# Side-chain swaps in a minibinder against an XRE family regulator

The target is an XRE family transcriptional regulator from Burkholderiales, possibly one domain of it.

Target sequence: MQSSRLNPPAQKDLRRAFAEAIVERRNELAVSQEMLAEACDLSVSYVSLLERGQRNLTVYSAAKLAAALGMQTSQLVLLAEAKLKNLKRQ

Starting binder: SDLEEEIEELEEQIYEAERQLYNAFKKNGLKIRYEDEDEDSIFLSIMRALDNEETYNNPEIKELFAKLFELDKQLDEAEQELAEEEEEEDEDDD

Structure prediction before any mutation:
């Protein structure tokens, strides 16, 4: 399965899991989407889509987001995995 | 759209690059969490490996990460261009 545009349900859940993890951490830090986007060198539009679960993260963008959110990439993954567990229980 | 097609092609190239990197992890005996070899598991394994200094000190793996990041940059740029076009059309204050 190569294209995120044709995602099976499991990939859709992963997108939402990362979106929820990013939103949660950003709110903990009390930073805006604009501040996060600037810190990551990403557009605000793209950050907004990521936070709404409408785009998959690349490894590169995930690493930049994790750093901007003050966490290791593996910590962001752990948070997203916890979110993924909750989404599958819905 | 031509941009959406470019994104799909880049996603395919990225998946292949991620598989190559994951196979290099196994070939070099890097410690990775148990996982299936589906697309999500490969992605998550790579993300976990970014924190591991062994990955940074392995020349083969470092080169494969550089390849992946170049493709990721191209995808990120295309996605951001698409997102900016959509924002201009779908102004949303939420």
């Amino acid at each position: 399965m190569q294209s995120s545009r044709l995602n099976p349900p499991a990939q859709k859940d992963l997108r939402r899991a990362f979106a929820e993890a990013i939103v949660e951490r950003r709110n903990e830090l009390a930073v805006s989407q604009e501040m996060l986007a600037e810190a990551c060198d990403l557009s605000v539009s793209y950050v907004s889509l990521l936070e709404r679960g409408q785009r998959n993260l690349t490894v590169y963008s995930a690493a930049k987001l994790a750093a901007a959110l003050g966490m290791q990439t593996s910590q962001l993954v752990l948070l997203a995995e916890a979110k993924l567990k909750n989404l599958k229980r819905q | 759209s031509d941009l959406e097609e470019e994104i799909e092609e880049l996603e395919e190239q990225i998946y292949e690059a991620e598989r190559q990197l994951y196979n290099a992890f196994k070939k070099n005996g890097l410690k990775i969490r148990y996982e299936d070899e589906d697309e999500d598991s490969i992605f998550l394994s790579i993300m976990r490996a970014l924190d591991n200094e062994e990955t940074y000190n392995n020349p083969e793996i470092k080169e494969l990460f550089a390849k992946l990041f170049e493709l990721d940059k191209q995808l990120d740029e295309a996605e951001q261009e698409l997102a900016e076009e959509e924002e201009e059309e779908d102004e949303d204050d939420d």

All structures and binding effects here are computed estimates that only experiments could confirm.

## Trial 1: R48N+L50V

In binder helix 2, R48 lay against target V77 and formed a salt bridge with E81, while L50 touched target V59 and T73. The predicted verdict was an improved binder, and this variant became the parent sequence.

N48 only grazed target S74 and V77, V50 kept the leucine's partners, and binder D51 let go of target S74. These contacts did not explain the gain, and neither swap could be credited alone.

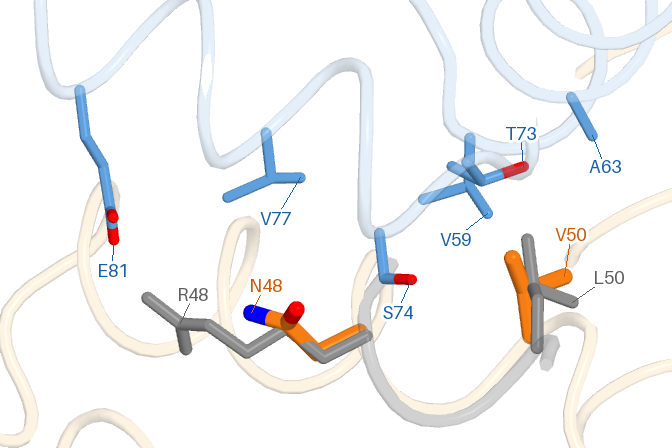
R48N+L50V near target V59, T73, V77 and E81, with old side chains gray, new ones orange and target residues blue. In every panel, a dashed line is a polar contact in that particular model; the text counts only contacts that most of the models share.

## Trial 2: L68E+E86K

In binder helix 4, L68 rested on target V59 and E86 paired with target R55. With both swaps, predicted association deteriorated sharply, so the parent sequence stayed.

The binder shifted, E68 hydrogen-bonded to the backbone of target V59 and Y60, and K86 found no steady partner. Putting charge beside a hydrophobic valine, or lysine near arginine, could each have been costly.

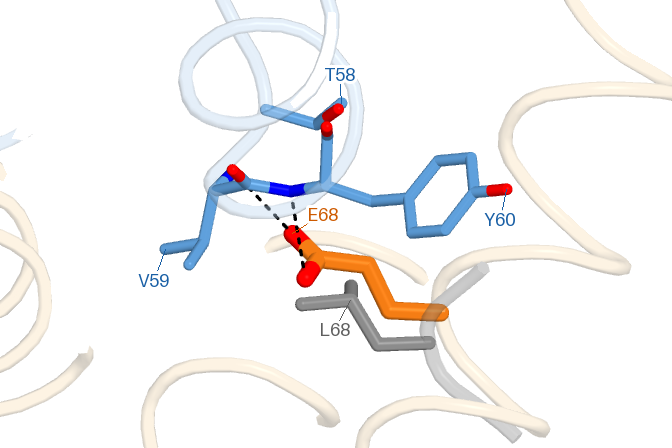
L68E near target T58, V59 and Y60, with the old binder overlaid on the new pose.

## Trial 3: M47I+A83F

Binder M47, in helix 2, touched target F18, V59, A62, T73 and V77; A83, in helix 4, brushed target S45 and L49. The complex was predicted to form about as readily, and the swaps were not kept.

I47 lost F18 but made a backbone hydrogen bond to T73, while F83 pressed against S45 and L49. Gains and losses may have cancelled.

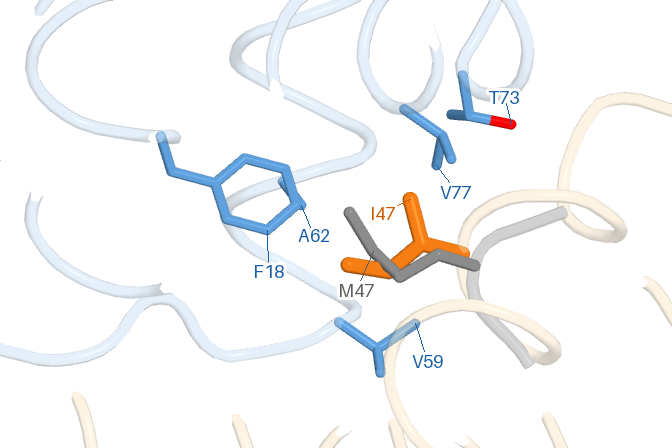
M47I among target F18, V59, A62, T73 and V77.

## Trial 4: Q80Y

Q80, in binder helix 4, lay against target L42, S43 and Y46 and hydrogen-bonded to the S43 backbone. Predicted binding strength shrank, and the swap was dropped.

Y80 touched only S43, without the hydrogen bond. A rigid ring probably could not follow this target loop as the flexible amide had.

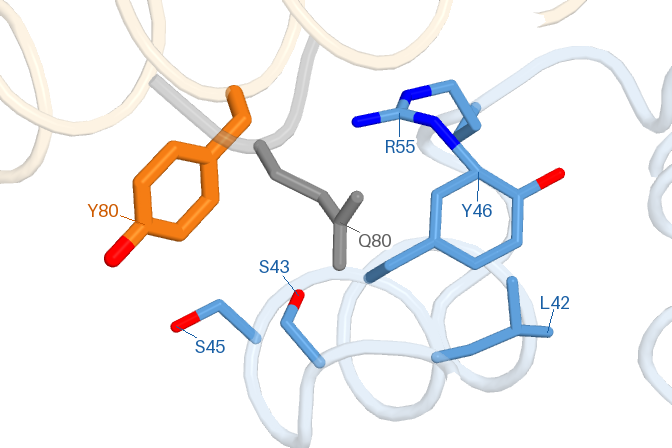
Q80Y beside target L42, S43 and Y46.

## Trial 5: A17V+K73Q

Binder A17, in helix 1, had no steady target contact, and K73, in helix 4, leaned on target Y60. Modelled binding was essentially untouched, and the parent sequence remained.

V17 stayed out of the interface and Q73 still met Y60, suggesting that this contact did not need a positive charge.

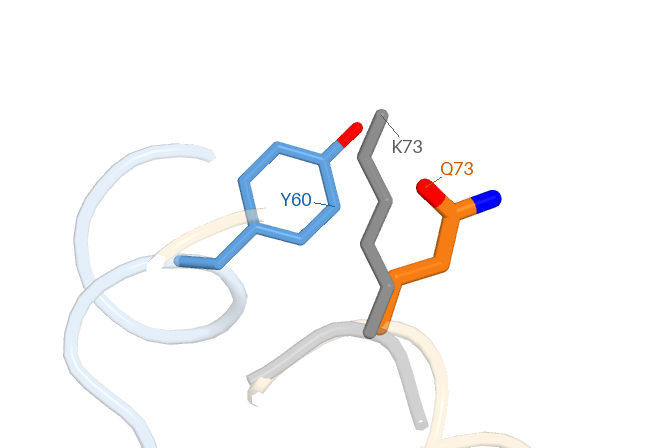
K73Q against target Y60.

## Trial 6: F43W

F43, in binder helix 2, sat against target F18, L57, T58 and V59. The computed verdict was an equivalent binder, so F43 stayed.

W43 kept F18 and L57, traded T58 and V59 for target L14, and hydrogen-bonded to the L57 backbone. The site apparently accepted a larger ring without rewarding it.

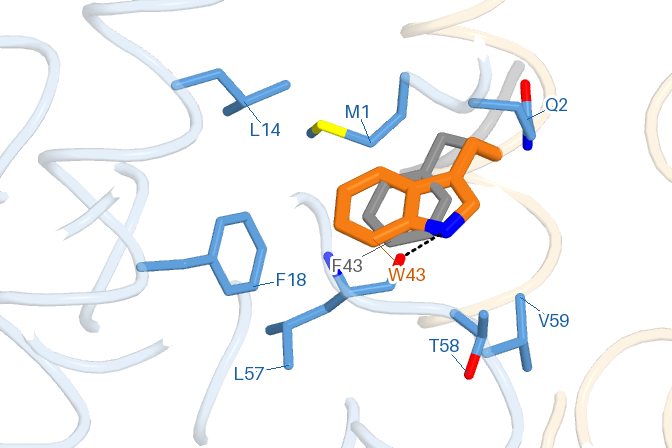
F43W near target L14, F18, L57 and V59.

## Trial 7: L75F

L75, in binder helix 4, touched target T58. With phenylalanine there, predicted association held, and the swap was set aside.

F75 also reached only T58, so its extra bulk seemed to find nothing more to cover.

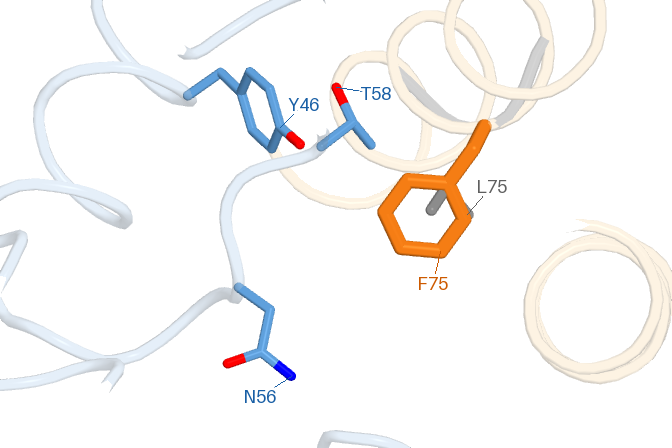
L75F near target Y46, N56 and T58.

## Trial 8: M47L

Binder M47 occupied the largely hydrophobic patch of target F18, V59, A62, T73 and V77. With leucine, the complex was predicted to form more readily, and this variant became the parent sequence.

L47 gave up V59, kept the rest and made a backbone hydrogen bond to T73. Unlike isoleucine in trial 3, it still reached F18. Leucine may have filled the patch with less flexibility to lose than methionine.

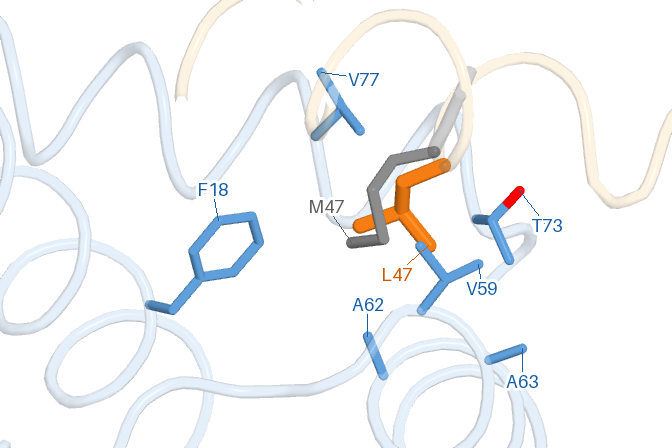
M47L among target F18, V59, A62, T73 and V77.

## Trial 9: E39T

E39, in binder helix 2, made only slight contact with target Q11. For this variant, predicted binding strength fell, and E39 was retained.

T39 had no steady partner, and nearby binder L44 lost target V77. So faint an original contact hardly explained the decline; threonine's weaker preference for helices may have contributed.

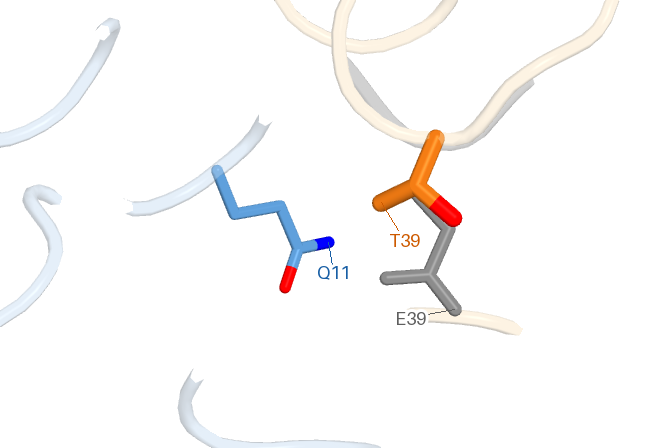
E39T near target Q11.

## Trial 10: F43Y

Binder F43 again started against target F18, L57, T58 and V59. Tyrosine was expected to leave binding much as it was, and was not adopted.

Y43 exchanged T58 for target L14 and hydrogen-bonded to the L57 backbone. As with tryptophan, that bond brought no net benefit, suggesting that aromatic packing mattered more.

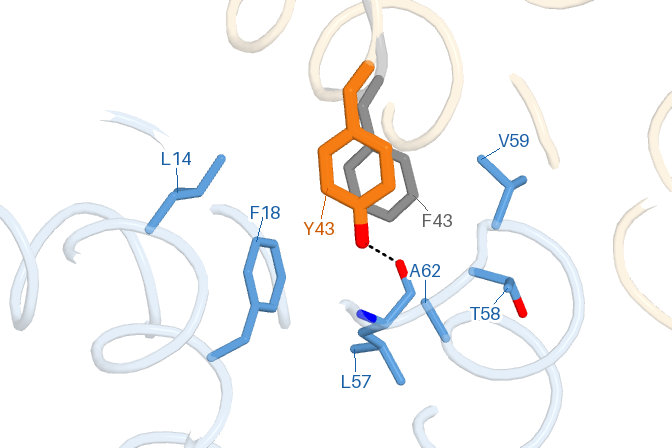
F43Y near target L14, F18, L57 and V59.

## Trial 11: L68P

L68, in binder helix 4, covered target V59. The predicted verdict was an impaired binder, and the parent sequence stood.

P68 made no steady contact. Proline also lacks the backbone NH that a helix uses, so lost packing and helix strain were both plausible causes.

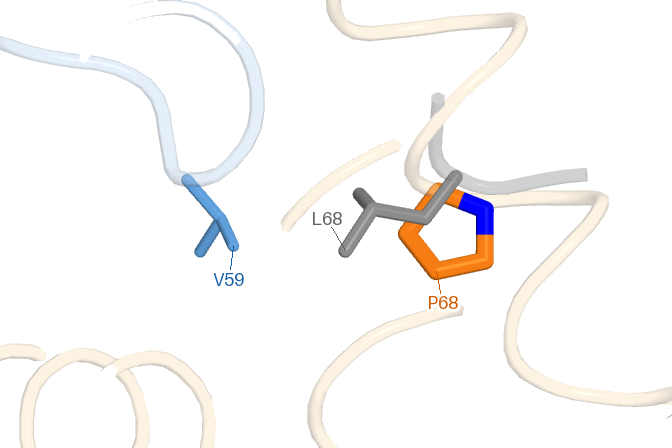
L68P near target V59.

## Trial 12: F69Q+A83I

In binder helix 4, F69 lay against target Y60 and A83 against target S45. With this pair, modelled association deteriorated greatly, and both swaps were discarded.

The binder changed pose, with Q69 hydrogen-bonding to Y60 and I83 touching target L49. Losing the aromatic contact or adding a branched side chain might have been responsible, although position 83 had accommodated phenylalanine in trial 3.

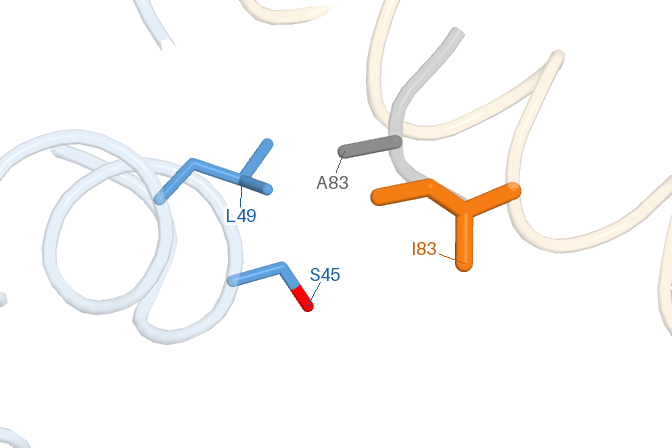
A83I near target S45 and L49.

## Trial 13: R33A+Q80Y

Binder R33, in a loop, formed a salt bridge with target E81; Q80 touched target L42, S43 and Y46 and bonded to the S43 backbone. The complex was predicted to form less readily, so neither swap was carried forward.

Neither new residue held a steady contact. Q80Y had been unfavorable alone, which left the cost of R33A uncertain.

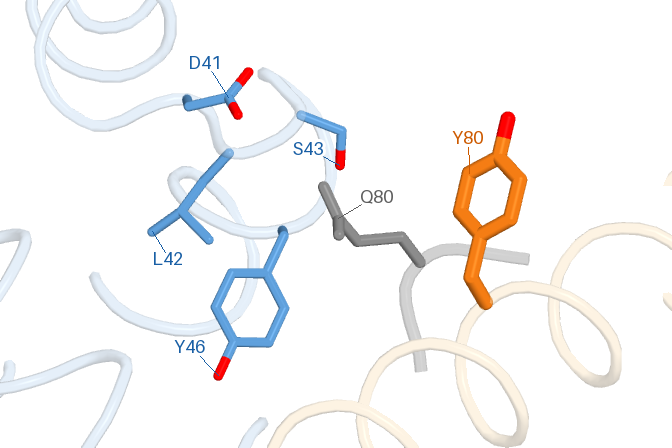
Q80Y near target L42, S43 and Y46.

## Trial 14: E79L

E79, in binder helix 4, rested on target Y46 and formed a salt bridge with target R55. Predicted binding strength shrank drastically, and E79 stayed.

L79 touched target Y46, L49 and R55, but the binder moved and its L68 left target V59. The charge pair had probably helped fix the pose, which hydrophobic contact could not do in its place.

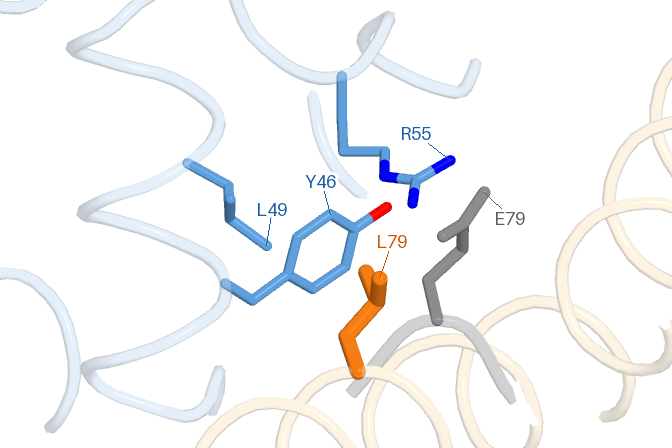
E79L near target Y46, L49 and R55.

## Trial 15: D72Y

D72, in binder helix 4, touched target T58 and Y60 and hydrogen-bonded to the backbone of V59 and Y60. Tyrosine was predicted to compromise binding and was not kept.

Y72 lay against all three residues but lost both hydrogen bonds. Backbone NH groups at the start of a helix often favor a carboxylate, which likely made aspartate the better match.

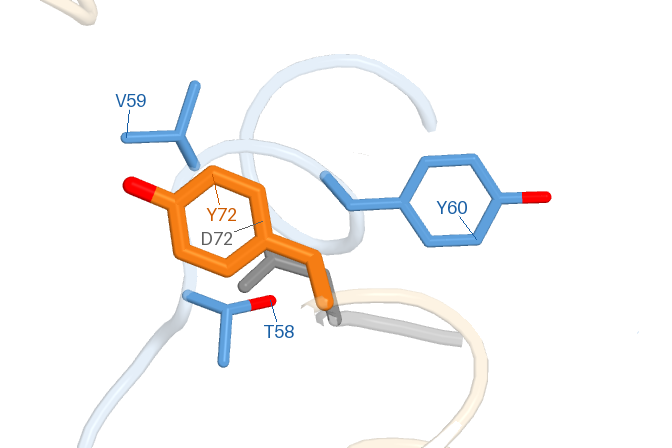
D72Y against target T58, V59 and Y60.

## Trial 16: F69Q+D72E

Binder F69 touched target Y60, while D72 met target T58 and Y60 and bonded to the V59 and Y60 backbone. The computed verdict was an impaired binder, leaving the parent sequence unchanged.

Q69 still touched Y60, and E72 preserved both backbone bonds. The missing ring or the longer acid could have been the cause; neither swap was tried alone.

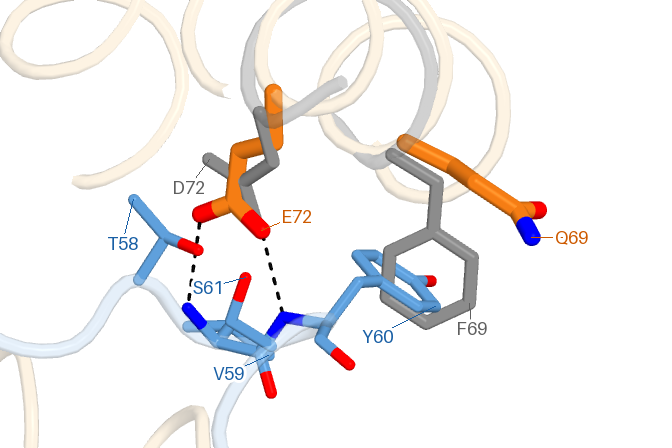
F69Q+D72E near target T58, V59 and Y60.

## What the target wants

The best design came from trial 8 and carried M47L+R48N+L50V. It had a confidently modelled interface and was predicted to bind better than the start.

Final binder: SDLEEEIEELEEQIYEAERQLYNAFKKNGLKIRYEDEDEDSIFLSILNAVDNEETYNNPEIKELFAKLFELDKQLDEAEQELAEEEEEEDEDDD

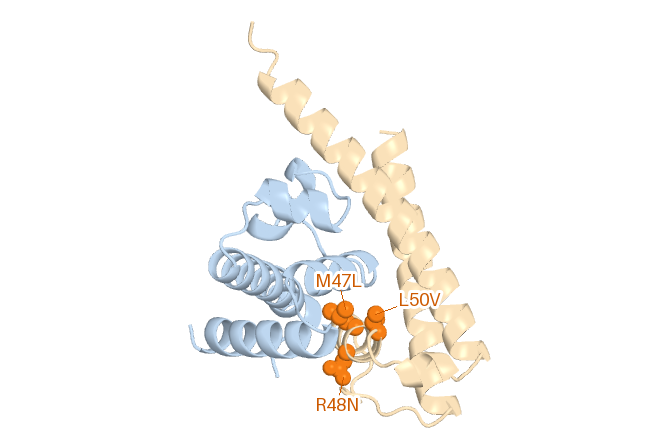
The final complex, with the target pale blue, the binder pale orange and the side chains changed by M47L+R48N+L50V as orange spheres.

The predictions favored a hydrophobic face on binder helix 2 over target F18, V59, A62, T73 and V77. This meant leucine at 47 and an aromatic at 43, where phenylalanine, tyrosine and tryptophan performed alike. N48 and V50 were favored as a pair.

Along binder helix 4, they favored precise polar partners: D72 for the target V59 and Y60 backbone, E79 for target R55, and Q80 for the target S43 backbone. Binder L68 over target V59 was worth keeping, as was E39 in helix 2 and, less certainly, F69 against target Y60. Binder positions 73 and 75 tolerated the swaps tried.

The predictions argued against proline at binder position 68 and, above all, against trading the polar side chains at 72, 79 or 80 for bulky or hydrophobic ones, even when the replacement touched more of the target.